An arginine projects from a helix of the target, an archaeal nucleotidyltransferase domain-containing protein, offering a charged tip for hydrogen bonds and a long stem for packing. Beside it runs a hydrophobic surface bordered by lysines, which a 63-residue minibinder is modelled to cover.

Target sequence: MLSDRLIQQLKRDSDVIAVFLFGSQVKGTARPYSDYDYCIITKTDITRKKRKELLSLSSKYVDMTVLSDLPPTIKFRVFKEGKPLFIKDKHYLRWVMIRTVKEYLDCKSMLERVARRVLA

Starting binder: PPLTPEEKARNEHNMAVFRGAWPDIKGEDGELDPKKFIAKLESLPPEENIALIMGFILYEFPN

Predicted complex (target, then binder):
């Protein structure tokens, strides 16, 4: 679990919009070696240095991810199954979610076209 | 873990919002029209479009 110190550090970071807990801890799975998955939702166009800094908060029992690195289907799992630790900007989160819907529908349309060619 | 009563009520509300929007977002083929859906989402105030998005997710990924 993230420490209170790290949670406050993330809350103070102007590039961070929200942090969600998701994965095995939210679903109550029996996997003993993956304890906590956290997803950081950031502003658009964070630097590579900032992304690396955020990912470096991972440890033996804590996996840190950035939402923009995830495929749309996994982003939806974060939204559906995740529990927010905090949300600093609900309006920005709204636009992230709309963009994710758009990404998913584009991806779904492409996969359907590929499947049609393979099966035909 | 099982859903709390509050979570269940929220999911039921979100799904009802999605079903209620269906006439506005389906295409002529009876399938969801991506352009209509995005336009609908962009037209709504924050609380309403979040509910619609969550309803869509529950519809598309029911488990």
């Amino acid at each position: 679990m993230l420490s209170d110190r790290l949670i406050q550090q993330l809350k103070r970071d102007s590039d961070v919009i929200a942090v969600f807990l998701f994965g095995s801890q939210v679903k109550g799975t029996a996997r003993p070696y993956s304890d906590y998955d956290y997803c950081i939702i950031t502003k658009t166009d964070i630097t590579r240095k900032k992304r690396k800094e955020l990912l470096s908060l991972s440890s033996k029992y804590v996996d840190m991810t950035v939402l923009s690195d995830l495929p749309p289907t996994i982003k939806f799992r974060v939204f559906k199954e995740g529990k927010p630790l905090f949300i600093k900007d609900k309006h920005y989160l709204r636009w992230v979610m709309i963009r994710t819907v758009k990404e998913y529908l584009d991806c779904k349309s492409m996969l359907e076209r590929v499947a049609r060619r393979v099966l035909a | 873990p099982p859903l709390t009563p509050e979570e269940k009520a929220r999911n039921e509300h979100n799904m009802a919002v999605f079903r209620g929007a269906w006439p506005d977002i389906k295409g002529e083929d009876g399938e969801l029209d991506p352009k209509k859906f995005i336009a609908k989402l962009e037209s709504l105030p924050p609380e309403e479009n979040i509910a619609l998005i969550m309803g869509f997710i529950l519809y598309e990924f029911p488990n």

The binder's second helix lies along target I98, V101 and L105, while its third runs from that arginine, R94, toward F76 and Y104. All structures and effects described here come from computation, with no experimental measurement. Each design is compared with the parent, the best sequence so far.

The first design changes I to V at position 53 and F to W at position 61. Binder I53 rests on target M97, I98 and V101, and F61 on T73, F76 and Y104. The predicted verdict on binding is far worse. No reliable pose emerges; valine may underfill its site, or tryptophan crowd its own.

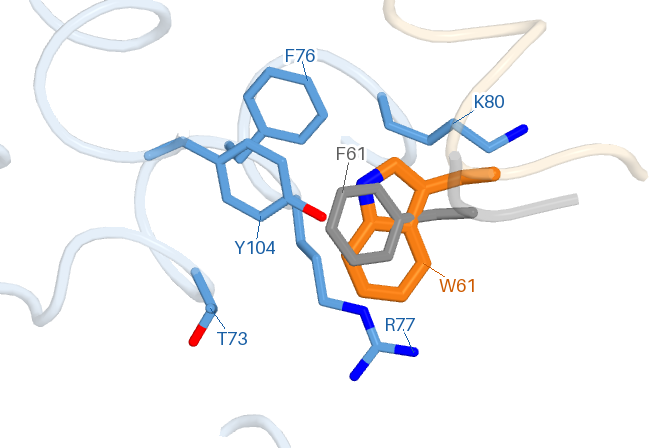
F to W at position 61 near target F76 and Y104, with the old side chain gray, the new one orange and target residues blue. These views use one predicted model apiece and draw its polar contacts as dashes; only those that persist from model to model count as bonds in the text.

The second design changes H to F at position 13, which has no stable target contact, and P to D at position 46, which touches target H91 and R94. With these mutations, binding is predicted to rise, and this design becomes the parent. D46 adds a hydrogen bond to H91 and a salt bridge to R94. That charge pairing plausibly helps, although F13, still off the interface, could contribute indirectly.

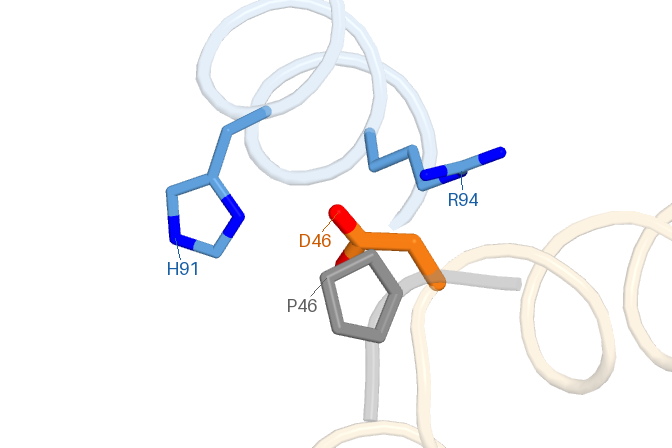
P to D at position 46 beside target H91 and R94.

Next come L to D at position 41 and E to Q at position 60. Binder L41 lies against target I98 and V101, while E60 hydrogen-bonds to Y104 and pairs with K108. Against the parent, modelled binding is judged far worse, with no dependable pose. Placing a charge on hydrophobic surface and removing a salt bridge could each be costly.

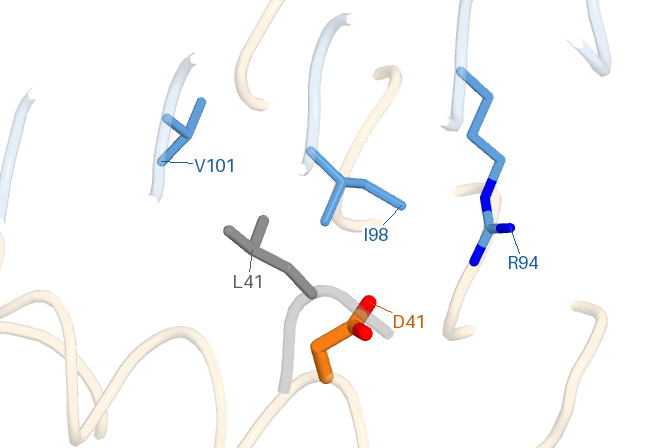
L to D at position 41 near target R94, I98 and V101.

F to Q at position 56 and F to M at position 61 replace two rings that both contact target F76 and Y104. The computed verdict is much weaker binding. The complex cannot be placed with confidence, perhaps because this aromatic patch needs aromatic partners.

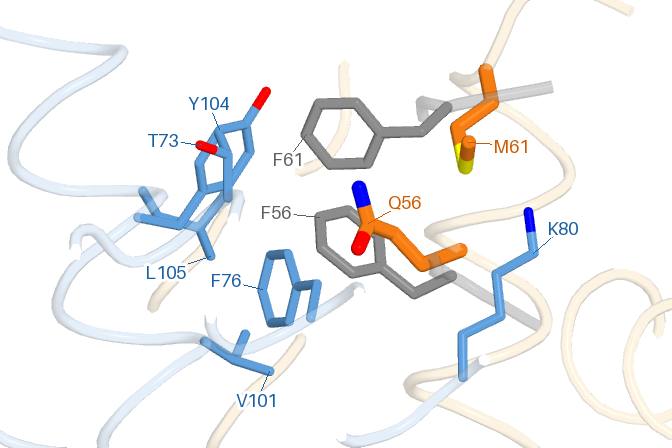
F to Q at position 56 and F to M at position 61, overlaid on the parent's pose near target F76 and Y104.

I to V at position 53 returns, now with F to Y at position 61, altering the contacts around target M97 and F76 respectively. If both are applied, binding is expected to fall sharply. Again no pose is reliable. The recurring valine is a suspect, though it has not been tested alone.

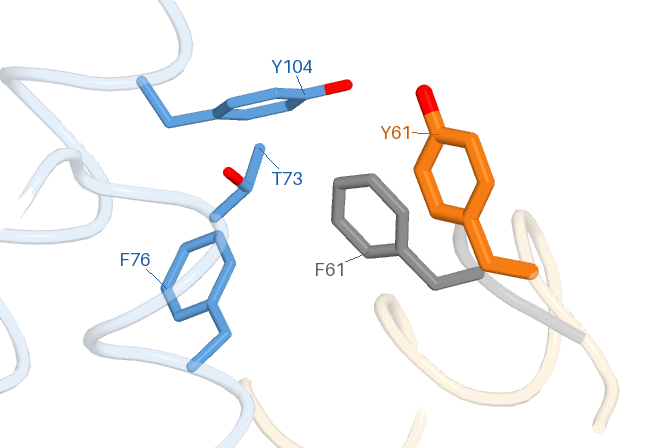
F to Y at position 61, overlaid on the parent's pose near target T73, F76 and Y104.

Another design changes A to K at position 9, away from the interface, and N to S at position 49, which in this parent touches target I98. Its predicted binding is judged far better, and it becomes the parent. S49 hydrogen-bonds to target R94, while binder E42 gains contact with W95 and E47 a salt bridge with K90. The small serine may let the helices seat better, but its effect cannot be separated from that of K9.

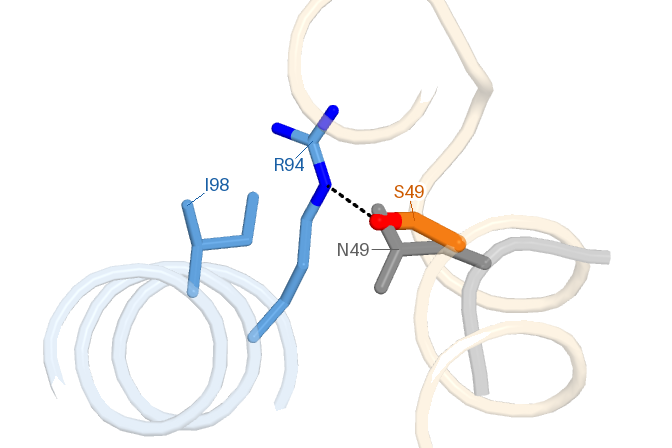
N to S at position 49 near target R94 and I98.

E to I at position 42 is paired with I to V at position 57. Binder E42 touches target W95 and bonds to R94 through its backbone; I57 meets F76, F79 and K80. The predicted verdict is steady binding, so the parent stays. I42 keeps the same contacts, suggesting that the charge is dispensable, and V57 gives up F79 at no evident cost.

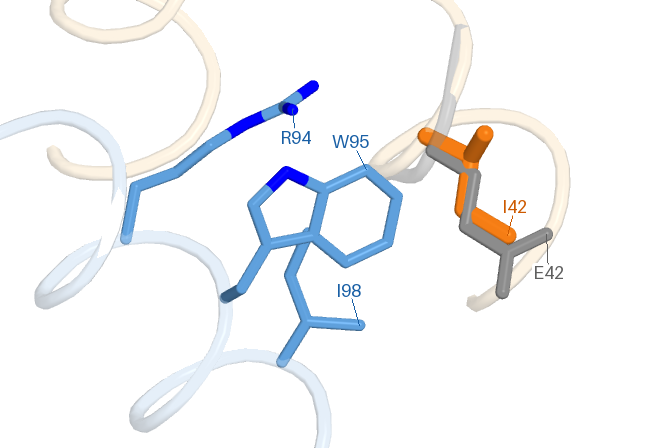
E to I at position 42 near target R94, W95 and I98.

The following design changes P to W at position 1, which touches target K27, and L to Y at position 41, which packs on I98 and V101 and bonds to R94 through its backbone. With this pair, binding is predicted to drop. W1 adds target G28, but Y41 leaves V101, and binder E42 loses R94 and W95. The larger ring may displace the second helix.

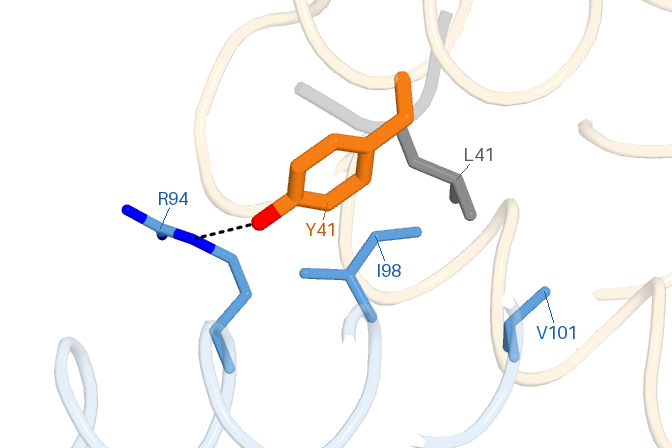
L to Y at position 41 near target R94, I98 and V101.

L to R at position 41 alters the same hydrophobic contact, alongside P to E at position 45, which only grazes target R94. Modelled binding is judged far below the parent's, and no credible pose is found. An arginine probably suits neither the nonpolar surface nor the neighbouring positive charge of R94, though the lost proline may also matter.

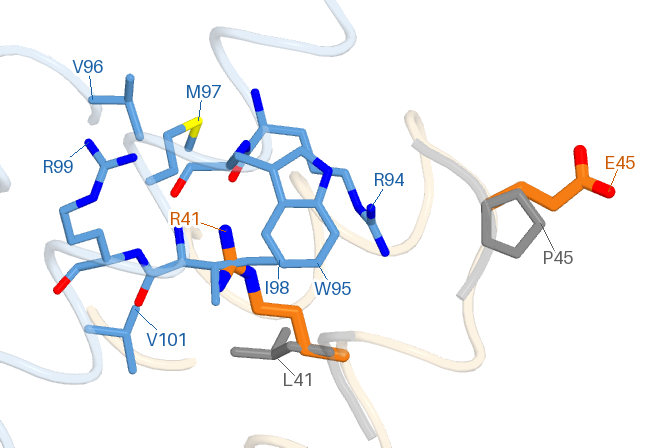
L to R at position 41 and P to E at position 45, overlaid on the parent's pose near target R94, I98 and V101.

S to P at position 49 and F to I at position 61 affect a hydrogen bond to target R94 and packing on T73, F76 and Y104. The computed verdict is weaker binding. P49 cannot make that bond, the backbone bonds from binder L41 and E42 to R94 disappear, and I61 loses T73 and Y104. Both ends of the interface appear to suffer.

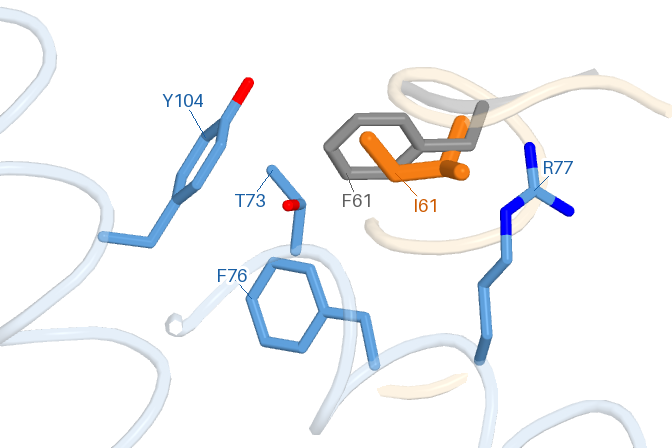
F to I at position 61 near target T73, F76 and Y104.

I to L at position 38, which lies on target V101 and K102, is combined with E to Q at position 42, beside W95. If these are applied, binding is expected to stay flat, and the parent is retained. Both residues preserve their contacts and Q42 adds I98, as befits conservative substitutions.

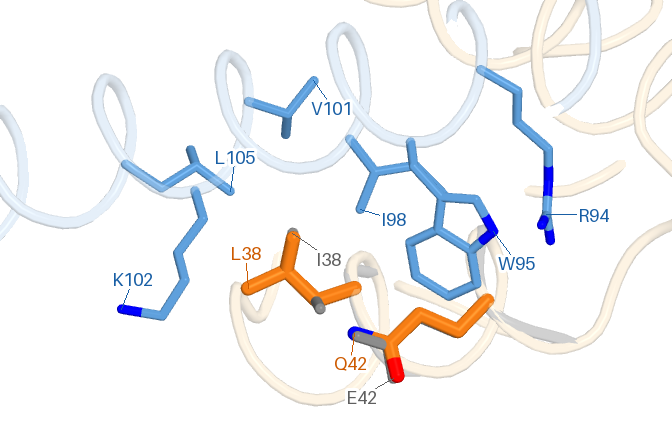
I to L at position 38 and E to Q at position 42 near target W95, I98, V101 and K102.

Next are I to F at position 57, set against target F76, F79 and K80, and E to M at position 60, the partner of Y104 and K108. Predicted binding is judged far worse. M60 loses its polar interactions, while F57 reaches V101 and binder I38 and L41 lose hold of it. Crowding and the missing salt bridge may both contribute.

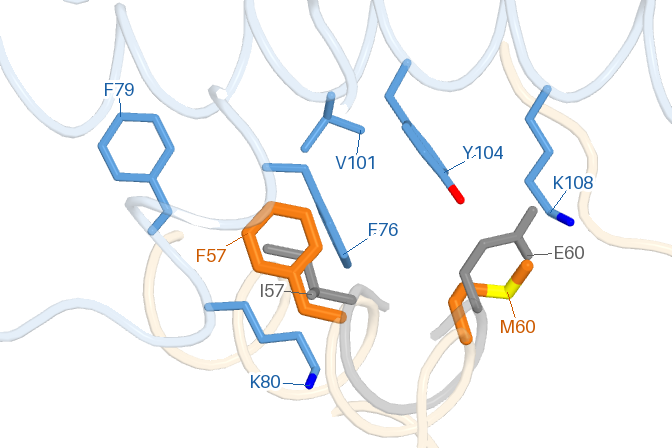
I to F at position 57 and E to M at position 60 near target F76, V101, Y104 and K108.

I to M at position 38 and E to K at position 42 revisit the contacts with target V101, K102 and W95. The modelled verdict is no real change, leaving the parent in place. M38 adds I98, and K42 keeps the glutamate's contacts despite the reversed charge, probably because the bond to R94 uses the backbone.

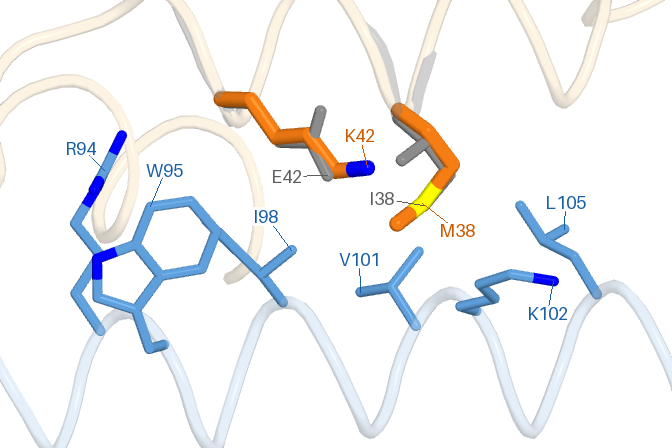
I to M at position 38 and E to K at position 42 near target R94, W95, V101 and K102.

S to A at position 49, the hydrogen-bonding partner of target R94, accompanies I to F at position 57, beside F76, F79 and K80. With both, binding is predicted to decline. A49 lacks the hydroxyl for that bond, and F57 again takes up V101 as binder I38 and L41 lose it. The repetition suggests that phenylalanine is too bulky here.

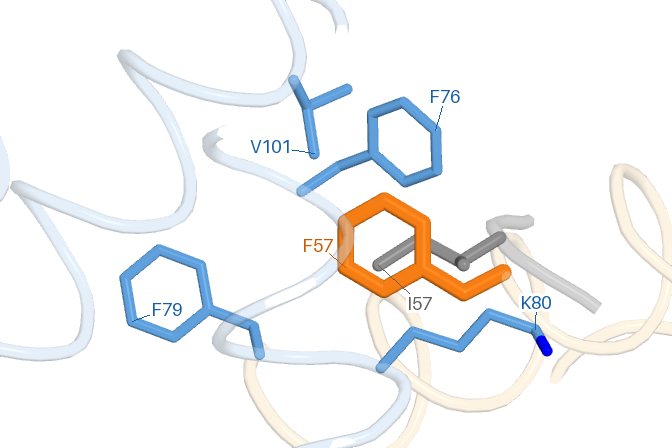
I to F at position 57 near target F76, F79, K80 and V101.

I to W at position 53 and E to W at position 60 replace the residues facing target M97, I98 and V101, and Y104 and K108, respectively. Computed binding is judged much poorer than the parent's. W53 reaches F76 and F79 and bonds to the backbone of M97, but binder F56 loses F76 and Y104, and W60 makes no lasting contact. The added bulk seems to disrupt neighbouring packing.

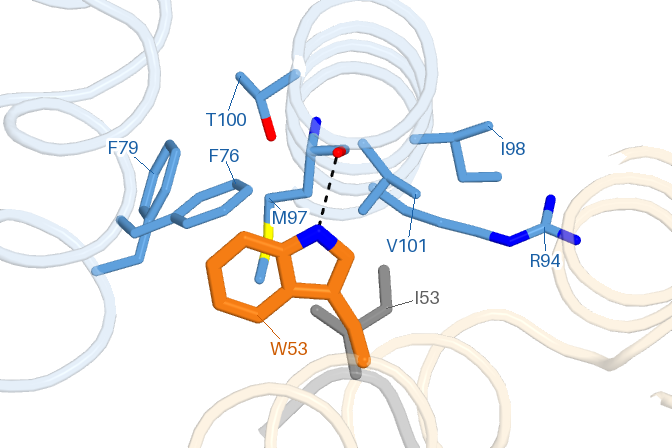
I to W at position 53 near target F76, F79, M97 and V101.

P to R at position 34, which touches target L105, is paired with F to Y at position 61, on T73, F76 and Y104. The predicted verdict is unchanged binding, and the parent stands. R34 adds a salt bridge to target D106, while Y61 keeps F76 and Y104 but loses T73. This tolerance points to V53 in the earlier tyrosine design, although the parent and accompanying mutation differ.

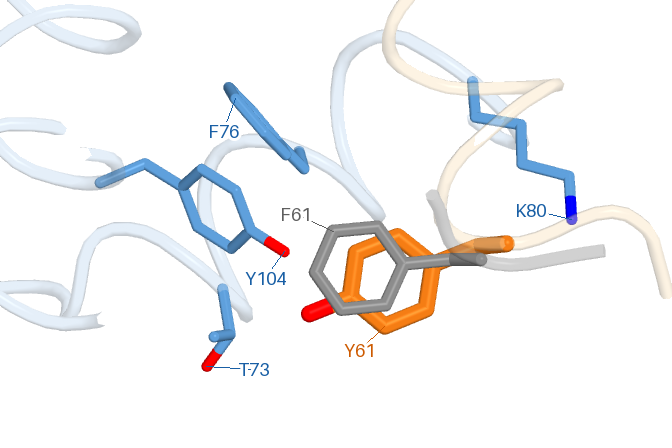
F to Y at position 61 near target T73, F76, K80 and Y104.

L to M at position 32 alters a contact with target L105, and E to M at position 47 the salt bridge partner of K90. If these are introduced, binding is expected to hold level, so neither is kept. M32 stays on L105, whereas M47 only brushes K90, suggesting that this salt bridge contributes little.

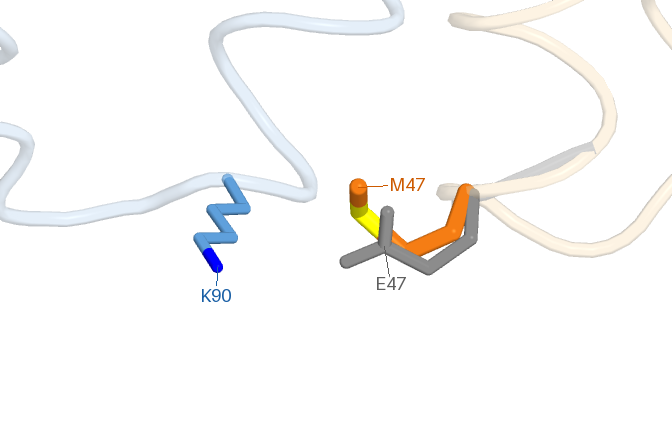
E to M at position 47 beside target K90.

L to Y at position 41, on target I98 and V101, now comes with L to D at position 58, which touches K80. Modelled binding is judged worse. D58 forms a salt bridge with K80, but Y41 again leaves V101 and binder E42 again loses R94 and W95. Seeing this with different partners implicates the tyrosine.

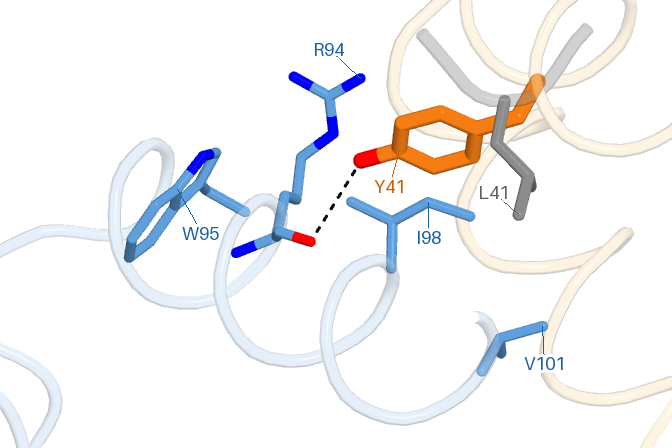
L to Y at position 41 near target R94, W95, I98 and V101.

E to W at position 7, which pairs with target K83, is combined with I to T at position 57, on F76, F79 and K80. The computed verdict is weaker binding. W7 trades its salt bridge for packing on target V26 and E81, and T57 loses F79. Since valine also lost F79 without evident harm, threonine's polarity or the change at position 7 is the likelier cause.

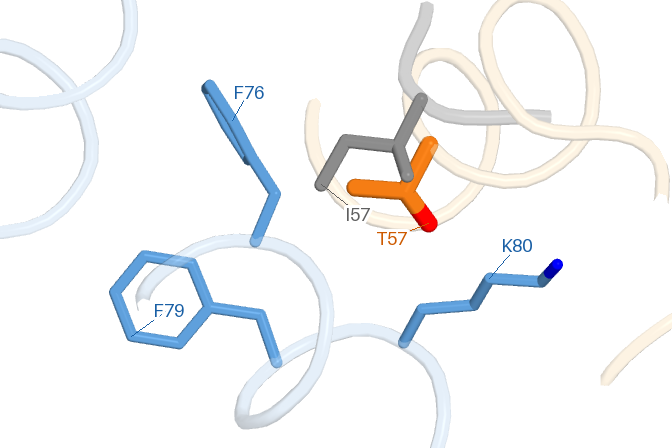
I to T at position 57 near target F76, F79 and K80.

The best design overall is the sixth, with a confidently modelled interface and far better predicted binding than the start. It carries A to K at position 9, H to F at position 13, P to D at position 46 and N to S at position 49.

Final binder: PPLTPEEKKRNEFNMAVFRGAWPDIKGEDGELDPKKFIAKLESLPDEESIALIMGFILYEFPN

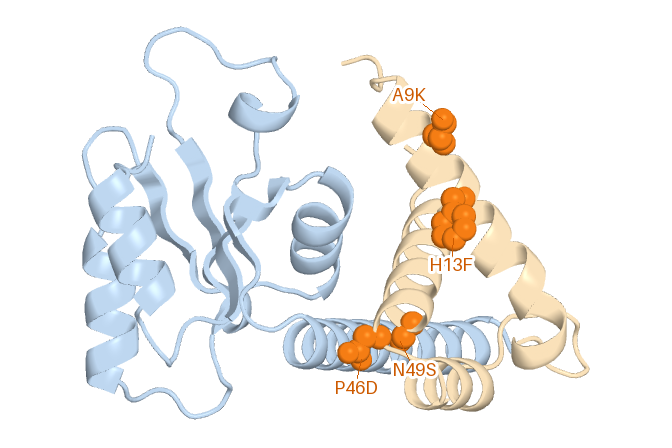
The final complex, with the target pale blue, the binder pale orange and side chains that differ from the start as orange spheres.

The predictions favor a binder that surrounds target R94 with polar partners: an aspartate at position 46, a serine at 49 and the backbone of residues 41, 42 and 44. The hydrophobic surface from F76 to V101 appears to want medium-sized aliphatic side chains, with leucine at 41, isoleucine at 53 and isoleucine or valine at 57. Target F76 and Y104 are best met by phenylalanine at 56 and phenylalanine or tyrosine at 61, with glutamate at 60 reaching Y104 and K108. Binder positions 32, 34, 38, 42 and 47 seem permissive. Because the mutations came in pairs, these assignments remain inferences, but the models argue against charge at 41, large rings at 41, 53 or 57, shortening I53, and giving up the hydroxyl of S49 or the charge of E60.